The starting design was a 93-residue minibinder against a putative pre-16S rRNA nuclease from Thermaceae. All structures and binding effects described here were predicted, and none were measured.

Target sequence: MRVGALDVGEARIGLAVGEEGVPLASGRGYLVRKTLEEDVEALLDFVRREGLGKLVVGLPLRTDLKESAQAGKVLPLVEALRARGVEVELWDERFTTKLAQERLKHAPKRLRRDKGKLDELAAVVLLEDYLARGI

Starting binder: QRRKVYIIYLRQNPKSKKKGKKMDFTLSFMKVGGRGSTTKKLKDIKSEKEAIKVAKKVAKEKLKDIKKYKLEVAPFEDDDGLEHFILIIIDKQ

The two are predicted to dock like this:
Amino acid sequence: MRVGALDVGEARIGLAVGEEGVPLASGRGYLVRKTLEEDVEALLDFVRREGLGKLVVGLPLRTDLKESAQAGKVLPLVEALRARGVEVELWDERFTTKLAQERLKHAPKRLRRDKGKLDELAAVVLLEDYLARGI
Amino acid sequence: QRRKVYIIYLRQNPKSKKKGKKMDFTLSFMKVGGRGSTTKKLKDIKSEKEAIKVAKKVAKEKLKDIKKYKLEVAPFEDDDGLEHFILIIIDKQ
């Protein structure tokens, strides 16, 4: 089954794709966020274009209120996608964003400054973590 | 091993933004790292405190032993002025 992943931020949504049973994912760029309705339509197009059976959506989790409020940027989108019939699985991303940043730590400065590329990489790392969950 | 995490998400329904104090919510119960969600409509909620109490009651009903979980509440208001609440339920160990 083909699987997509979303790294949902305030300004952008990083995109990745992969397949169940294969612990490797491929980046698919990012979306610039607009209204909730516009974001949902763009993501439905992503699901259809890539033939995805599921979306894995990163959820920033912490025990304090600051990181809990960040979940508020994600959950309305997840609810809307599920209401449109998309299979969504939430995934704990507390460590995957840091891992994405570590992968870019020694990269050329232009890549480290490319916020869209960082978002895309975060989605790749998130999806690879998810795909490795049973190993 | 990853800790078990559950979410209760409360979203105020737009039509309940009437004059007065009563609010309607949609409650969604979700497992992080699992499939599906269950939803429930809450009517005639009189305050934020009441909404949170109902959400905590749902958590107790859905989970065997609520004492082994830490509960965090994150309220926020959307751009339309509607109230949202996120209860994050995390296994202590």
């Amino acid at each position: 089954m083909r699987v997509g992943a979303l790294d949902v931020g305030e300004a952008r949504i990083g995109l990745a794709v992969g397949e169940e049973g294969v612990p490797l994912a491929s980046g698919r760029g990012y979306l610039v966020r607009k209204t909730l309705e516009e974001d949902v339509e763009a993501l439905l197009d992503f699901v259809r274009r890539e033939g995805l059976g599921k979306l894995v959506v990163g959820l920033p989790l912490r025990t304090d209120l600051k990181e809990s409020a960040q979940a508020g940027k994600v959950l309305p989108l997840v609810e809307a996608l599920r209401a449109r019939g998309v299979e969504v699985e939430l995934w704990d991303e507390r460590f995957t964003t840091k891992l994405a940043q570590e992968r870019l730590k020694h990269a050329p400065k232009r890549l480290r400054r490319d916020k869209g590329k960082l978002d895309e990489l975060a989605a790749v790392v998130l999806l690879e973590d998810y795909l490795a969950r049973g190993i | 091993q990853r800790r078990k995490v559950y979410i209760i998400y409360l979203r105020q329904n737009p039509k309940s933004k009437k004059k007065g104090k009563k609010m309607d919510f949609t409650l969604s119960f979700m497992k992080v790292g699992g499939r599906g969600s269950t939803t429930k409509k809450l009517k005639d909620i009189k305050s934020e405190k009441e909404a949170i109490k109902v959400a905590k009651k749902v958590a107790k009903e859905k989970l065997k032993d609520i004492k082994k979980y830490k509960l965090e509440v994150a309220p926020f208001e959307d751009d339309d002025g509607l109230e949202h609440f996120i209860l994050i339920i995390i296994d202590k160990q």

The binder laid its sheet across the target's helical stretch from Ser68 to Glu79. Binder Val5, Ile7, Ile86 and Ile88 covered a hydrophobic patch around target Leu59, Leu61 and Leu75, with binder Tyr9 alongside. In a loop, binder Val32 rested on the target strand from Leu90 to Asp92, and binder Gly33 hydrogen-bonded to its backbone. Binder Arg2 and Arg11 formed salt bridges with target Asp129 and Glu79, respectively.

Each mutant carried one binder swap and was compared with the parent sequence, meaning the best design up to that point. Only improvements were carried forward.

## Mutant 1: Ile86→Leu

Binder Ile86, in the fifth strand, rested against target Ala71 and Leu75. The Ile86→Leu swap was predicted to reduce affinity for the target. Leucine reached the same residues, but binder Ile7 lost contact with target Leu75. Isoleucine's β-branched shape probably suited the strand and its neighbours better.

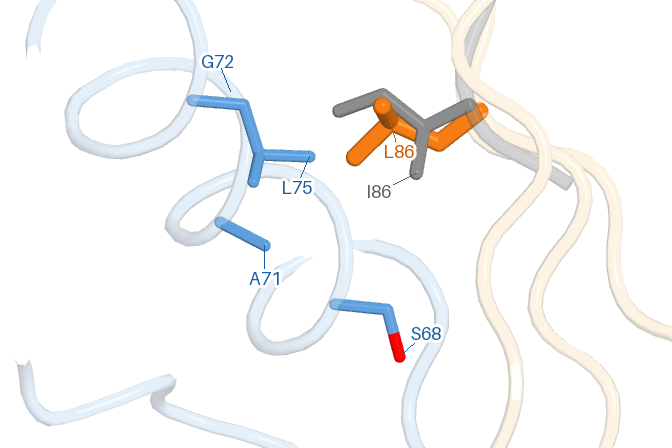
Ile86→Leu, with the old side chain in gray, the new one in orange, and target Ser68, Ala71, Gly72 and Leu75 in blue. Throughout, dashed lines are the polar contacts of just the one model drawn; the discussion ignores those that don't recur across predictions.

## Mutant 2: Lys70→Asn

Binder Lys70, in the fourth strand, had no lasting contact with the target. With Lys70→Asn in place, the binder matched the parent sequence in predicted binding. Asparagine found no steady partner either, which likely explained the tie.

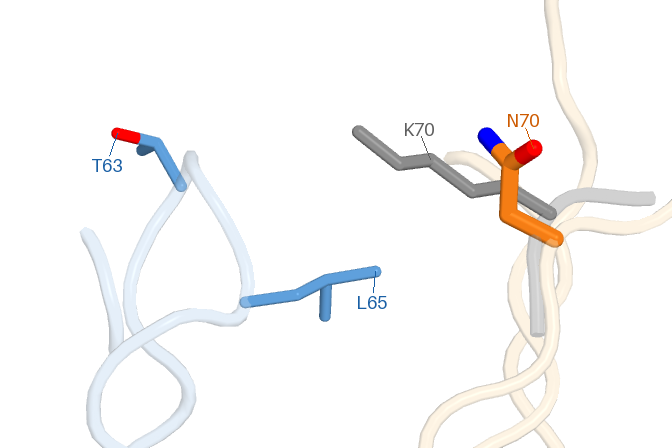
Lys70→Asn, shown with target Thr63 and Leu65.

## Mutant 3: Tyr9→Phe

From the first strand, binder Tyr9 lay against target Leu75, Pro76 and Glu79. Here Tyr9→Phe kept computed binding steady. Phenylalanine preserved those contacts, suggesting that the ring did the packing and the hydroxyl added little.

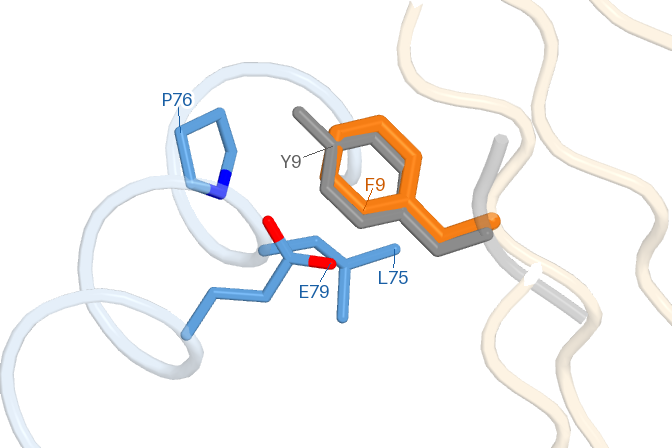
Tyr9→Phe, shown with target Leu75, Pro76 and Glu79.

## Mutant 4: Met30→Asp

Binder Met30, in the second strand, leaned on target Leu90. The Met30→Asp mutant was expected to bind about as well as the parent sequence. Aspartate kept that contact and formed a salt bridge with target Arg82, while binder Arg2 came away from target Trp91. The charge pair may have only offset the lost packing and the cost of desolvating a carboxylate.

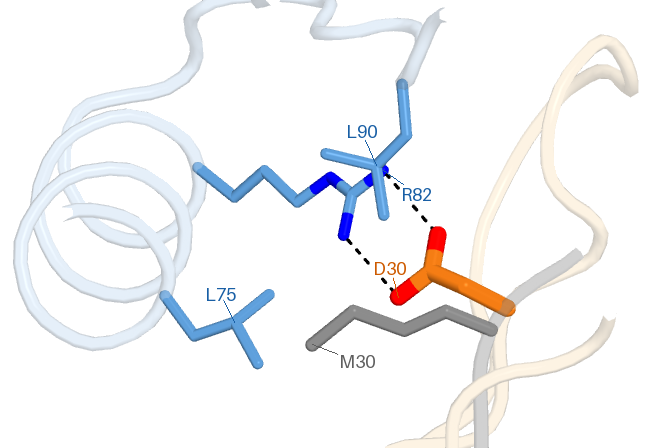
Met30→Asp, shown with target Leu75, Arg82 and Leu90.

## Mutant 5: Arg3→Pro

Binder Arg3, in the N-terminal loop, sat close to another positive charge, target Arg94. After Arg3→Pro, the complex was predicted to form more readily, and the swap entered the parent sequence. Proline only grazed target Arg94. Relief of charge repulsion was the likely benefit, although proline may also have stiffened the loop.

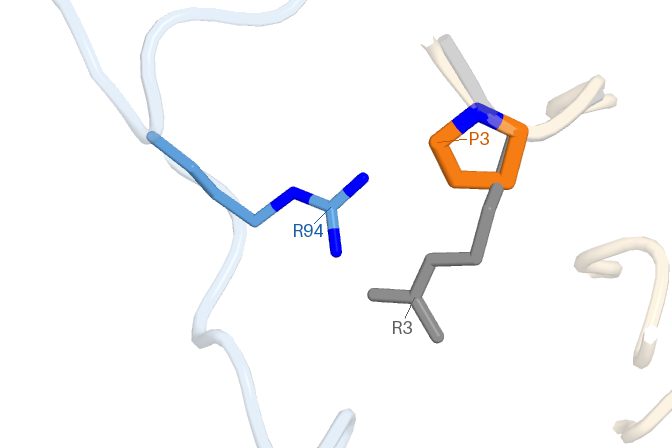
Arg3→Pro, shown with target Arg94.

## Mutant 6: Gly34→Lys

Binder Gly34, a loop residue, hydrogen-bonded through its backbone to target Glu89. The Gly34→Lys swap reduced predicted affinity. The hydrogen bond disappeared, and lysine merely brushed target Arg82, Val88 and Glu89. New contacts, including binder Arg35 with target Glu87 and binder Gly36 with target Arg82, suggested that the loop had shifted, perhaps into a poorer fit.

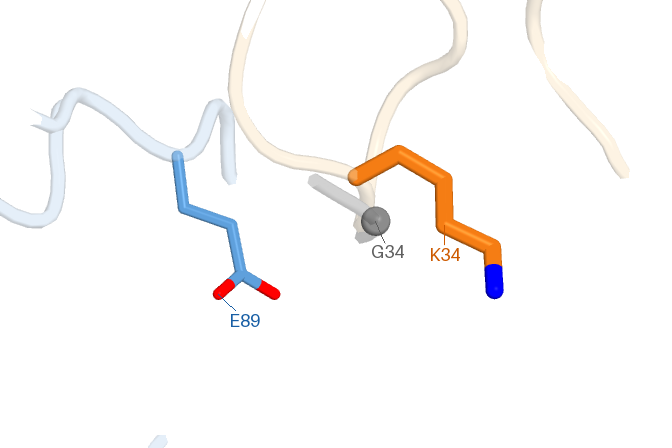
Gly34→Lys, shown with target Glu89.

## Mutant 7: Tyr9→Arg

The ring of binder Tyr9 covered target Leu75, Pro76 and Glu79. With Tyr9→Arg in place, the binder fell far below the parent sequence in predicted binding. It could no longer be placed reliably on the target. Although arginine could in principle pair with target Glu79, a flexible, charged chain was probably a poor cover for the adjoining nonpolar surface.

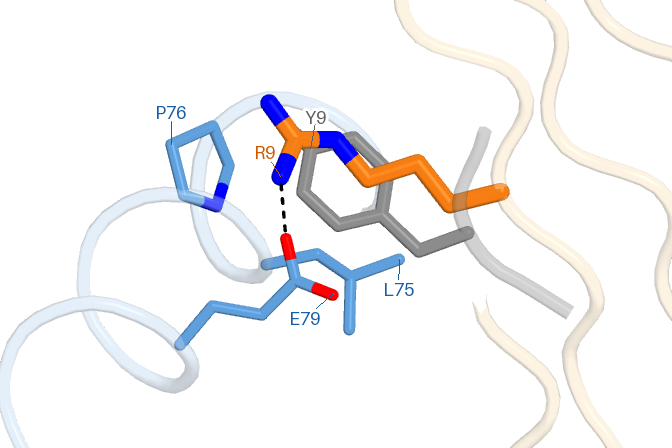
Tyr9→Arg, shown with target Leu75, Pro76 and Glu79.

## Mutant 8: Ala74→Asn

In the parent sequence, binder Ala74 on the fourth strand made only light contact with target Ser68. The Ala74→Asn mutant was expected to bind less tightly. Asparagine both pressed against that serine and hydrogen-bonded to it, so the contacts alone did not explain the drop. Partly burying the amide may have cost more than the bond returned.

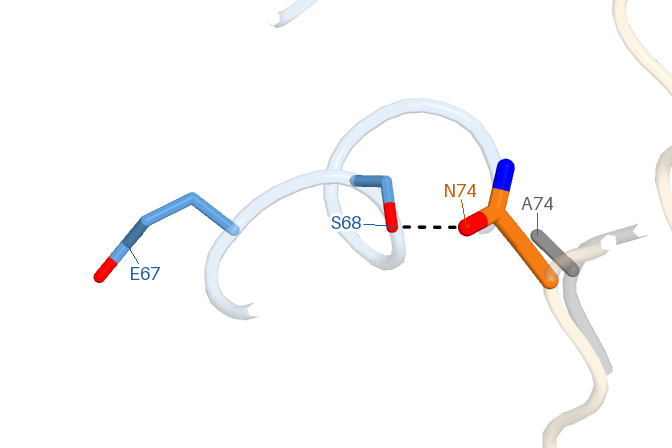
Ala74→Asn, shown with target Glu67 and Ser68.

## Mutant 9: Gly34→Arg

Binder Gly34 still offered its backbone hydrogen bond to target Glu89. After Gly34→Arg, the complex was predicted to form as readily as before. Arginine gave up the bond and just skimmed the glutamate. Losing that bond therefore could not by itself explain the lysine result, and the difference between these basic residues remained unclear.

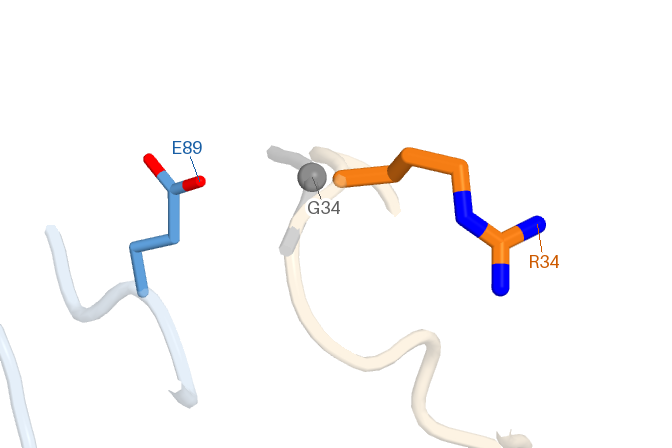
Gly34→Arg, shown with target Glu89.

## Mutant 10: Ile7→Glu

Binder Ile7, in the first strand, nestled against target Leu59 and Leu75. The Ile7→Glu swap sharply reduced predicted affinity. No dependable bound arrangement emerged. The likely cause was a carboxylate facing leucines, which could neither balance its charge nor replace its surrounding water.

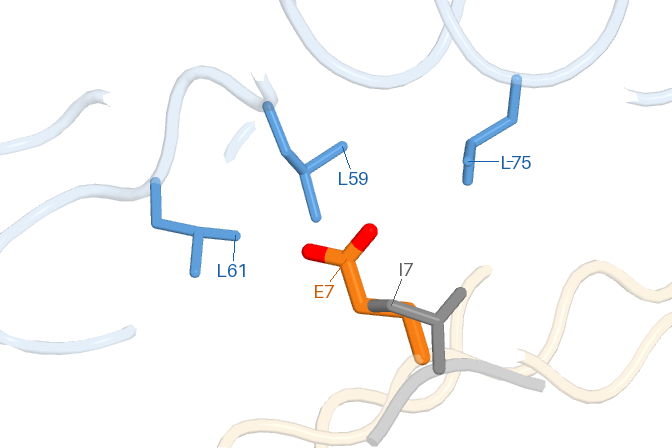
Ile7→Glu, laid onto the parent sequence's pose, with target Leu59, Leu61 and Leu75.

## Mutant 11: Met30→Glu

Binder Met30 remained in contact with target Leu90. With Met30→Glu in place, the binder was predicted to underperform the parent sequence. Glutamate held that contact and paired with target Arg82, while binder Ile7 lost its contact with target Leu75. In this background, the salt bridge may not have repaid the disturbed hydrophobic packing.

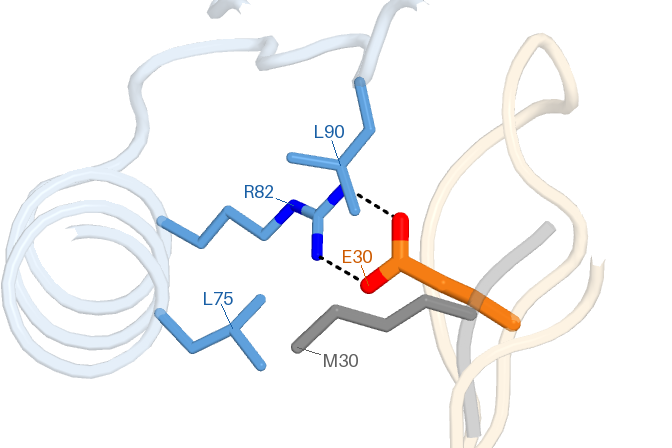
Met30→Glu, shown with target Leu75, Arg82 and Leu90.

## Mutant 12: Ile90→Glu

Binder Ile90, in the fifth strand, scarcely reached target Arg94. Here Ile90→Glu raised computed binding, and it joined Arg3→Pro in the parent sequence. Glutamate formed a salt bridge with target Arg94 and lay against target Leu65. Binder Val32 and Ile88 gained contacts with target Leu59 and Leu65, respectively, while binder Val5 left target Leu61. Giving the arginine an opposite charge probably drove the gain, helped by the repacking.

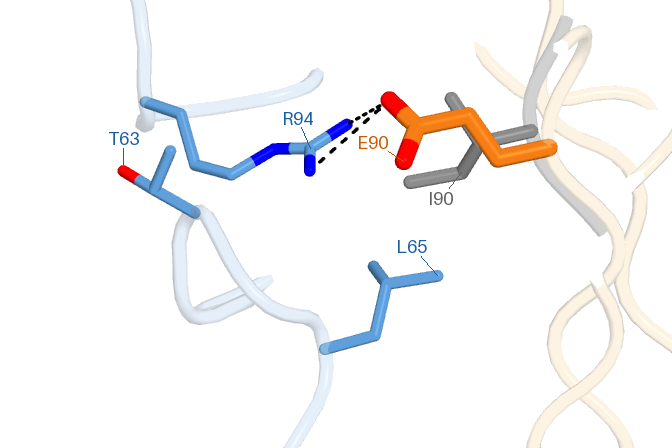
Ile90→Glu, shown with target Thr63, Leu65 and Arg94.

## Mutant 13: Tyr9→Ala

Binder Tyr9 spanned target Leu75, Pro76 and Glu79. The Tyr9→Ala mutant was expected to bind less tightly than the parent sequence. Alanine reached only the leucine. Binder Arg11 and Phe76 picked up contacts along the target helix, but these apparently could not replace the ring's broad surface.

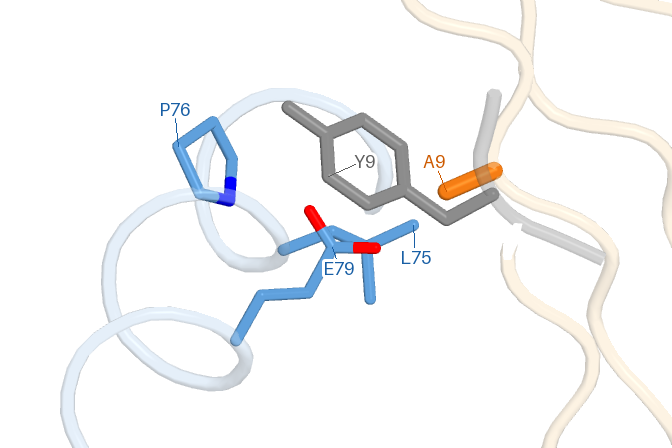
Tyr9→Ala, shown with target Leu75, Pro76 and Glu79.

## Mutant 14: Arg35→Ala

From its loop, binder Arg35 made glancing contact with target Glu87 and Glu89. After Arg35→Ala, the modelled complex formed about as readily as before. Alanine settled against target Glu87. Despite the nearby acids, the arginine's charge seemed to contribute little.

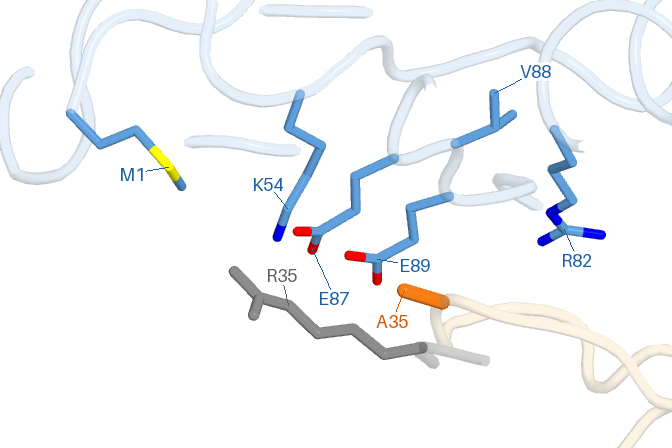
Arg35→Ala, shown with target residues including Lys54, Glu87 and Glu89.

## Mutant 15: Met30→Ser

The side chain of binder Met30 rested on target Leu90. The Met30→Ser swap was neutral with respect to predicted affinity. Serine only brushed target Arg82 and Leu90, and some contacts elsewhere lapsed, including binder Val32 with target Leu59. Methionine's bulk thus appeared dispensable.

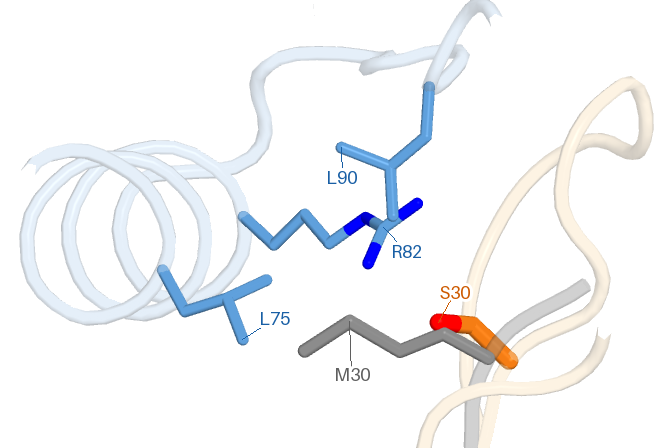
Met30→Ser, shown with target Leu75, Arg82 and Leu90.

## Mutant 16: Val32→Tyr

Binder Val32 was tucked among target Leu59, Leu90, Trp91 and Asp92. With Val32→Tyr in place, the binder was predicted to perform far worse than the parent sequence. Its position on the target became uncertain. Tyrosine was probably too large for the niche and may have disrupted the adjacent backbone bond between binder Gly33 and target Leu90.

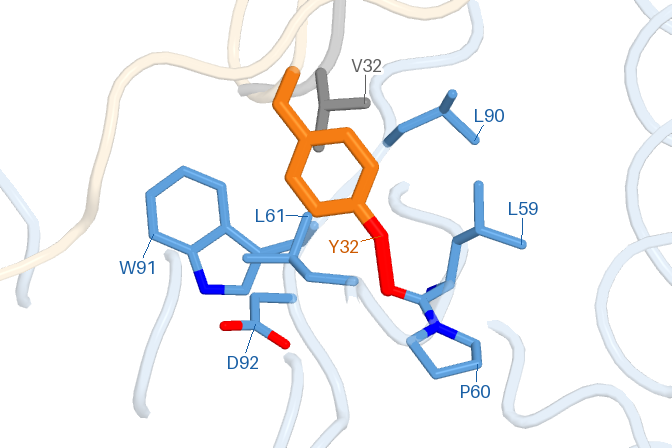
Val32→Tyr, shown with target Leu59, Pro60, Leu61, Leu90, Trp91 and Asp92.

## Mutant 17: Thr26→Asn

Binder Thr26, in the second strand, lay just within reach of target Glu79. Here Thr26→Asn left predicted binding about the same. Asparagine was equally peripheral. The hydrogen bond from binder Ser28 to target Glu79 and the contact of binder Phe76 with target Pro76 were lost, apparently at little cost.

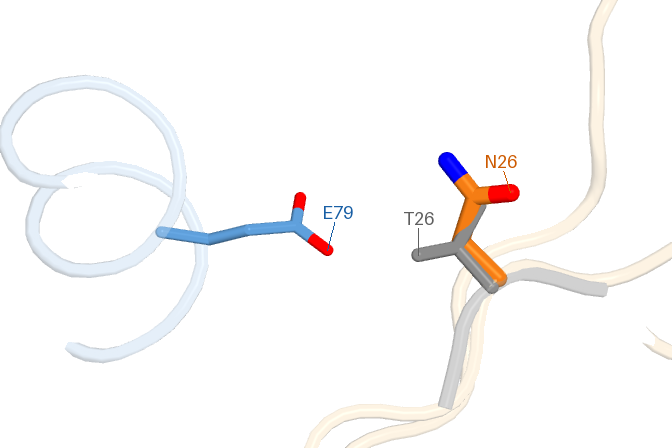
Thr26→Asn, shown with target Glu79.

## Mutant 18: Arg35→Lys

Binder Arg35 sat loosely beside target Glu87 and Glu89. The Arg35→Lys mutant was expected to bind as well as the parent sequence. Lysine made only slight contact with target Glu87. Together with the alanine result, this pointed to a tolerant position at the rim.

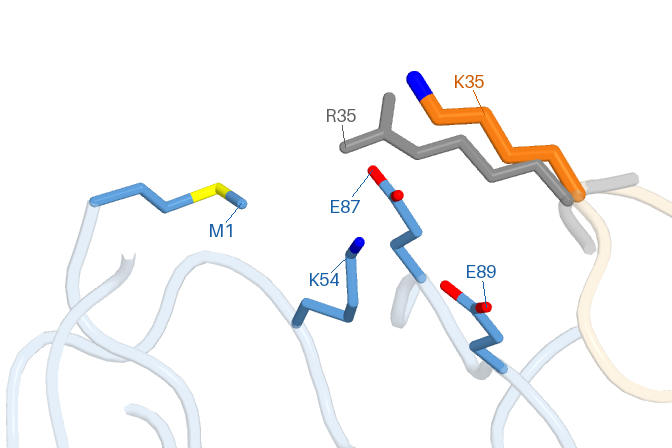
Arg35→Lys, shown with target Met1, Lys54, Glu87 and Glu89.

## Mutant 19: Met30→Glu

Binder Met30 still touched target Leu90, now in a parent sequence carrying Arg3→Pro/Ile90→Glu. After Met30→Glu, the complex was predicted to form more readily, and the swap was kept. Glutamate again bridged to target Arg82 while resting on target Leu90. Binder Lys70 gained a hydrogen bond to the backbone of target Asp64, and binder Phe76 gained contacts with target Ala69 and Lys73. Binder Arg2 and Ser28 lost hydrogen bonds to target Phe95 and Glu79, respectively.

Binder Ile7 also left target Leu75, as in mutant 11, so that loss alone could not account for the earlier setback. The two mutants differed only by Ile90→Glu, which may have seated the binder so that the second salt bridge paid off.

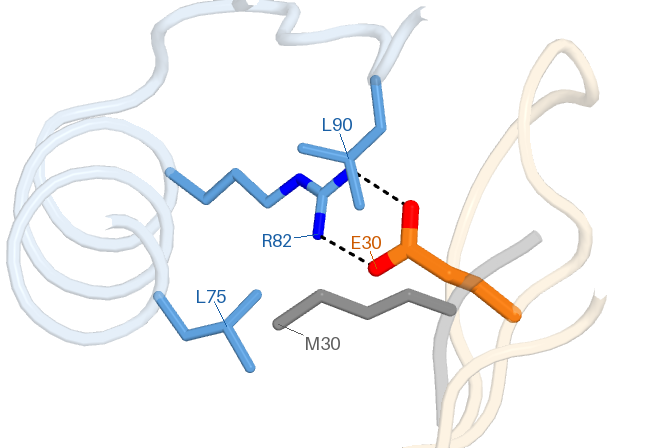
Met30→Glu, shown with target Leu75, Arg82 and Leu90.

## The final design

The best design carried Arg3→Pro/Met30→Glu/Ile90→Glu. It was predicted to bind far better than the starting design, and its interface was modelled with confidence.

Final binder: QRPKVYIIYLRQNPKSKKKGKKMDFTLSFEKVGGRGSTTKKLKDIKSEKEAIKVAKKVAKEKLKDIKKYKLEVAPFEDDDGLEHFILIIEDKQ

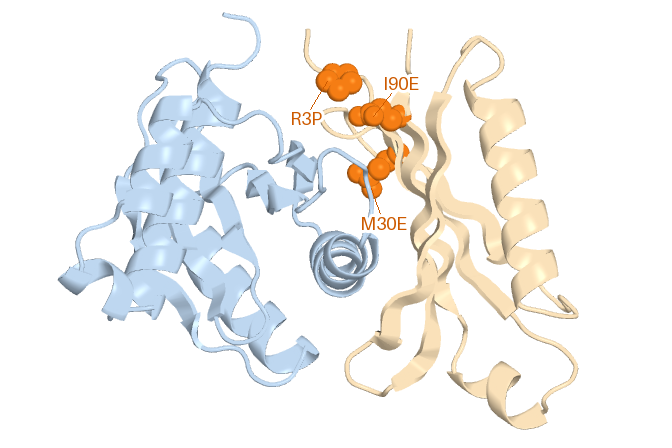
The whole final complex, with the target in pale blue, the binder in pale orange and the side chains that differ from the start as orange spheres.

## What this target wants from a binder

The predictions favored a closely fitted nonpolar centre over target Leu59, Leu75 and Leu90. On the binder, that meant a hydrophobic residue such as isoleucine at position 7, an aromatic ring at 9, a compact valine at 32 and isoleucine over leucine at 86. Beside them, binder Gly33 kept its backbone bond to the target strand.

Around that centre, the predictions favored charges complementary to the target's arginines. Near target Arg94, this meant proline in place of arginine at binder position 3 and glutamate at 90. Glutamate at binder position 30, facing target Arg82, helped only once binder Glu90 was present, so a swap that fails in one background can be worth retesting in another. Binder positions 26, 35 and 70 tolerated the swaps tried.

The changes most strongly disfavored in the predictions were glutamate at binder position 7, arginine at 9 and a bulky ring at 32. Smaller penalties came with alanine at 9, lysine at 34 and asparagine at 74, where even a new hydrogen bond did not prevent weaker predicted binding.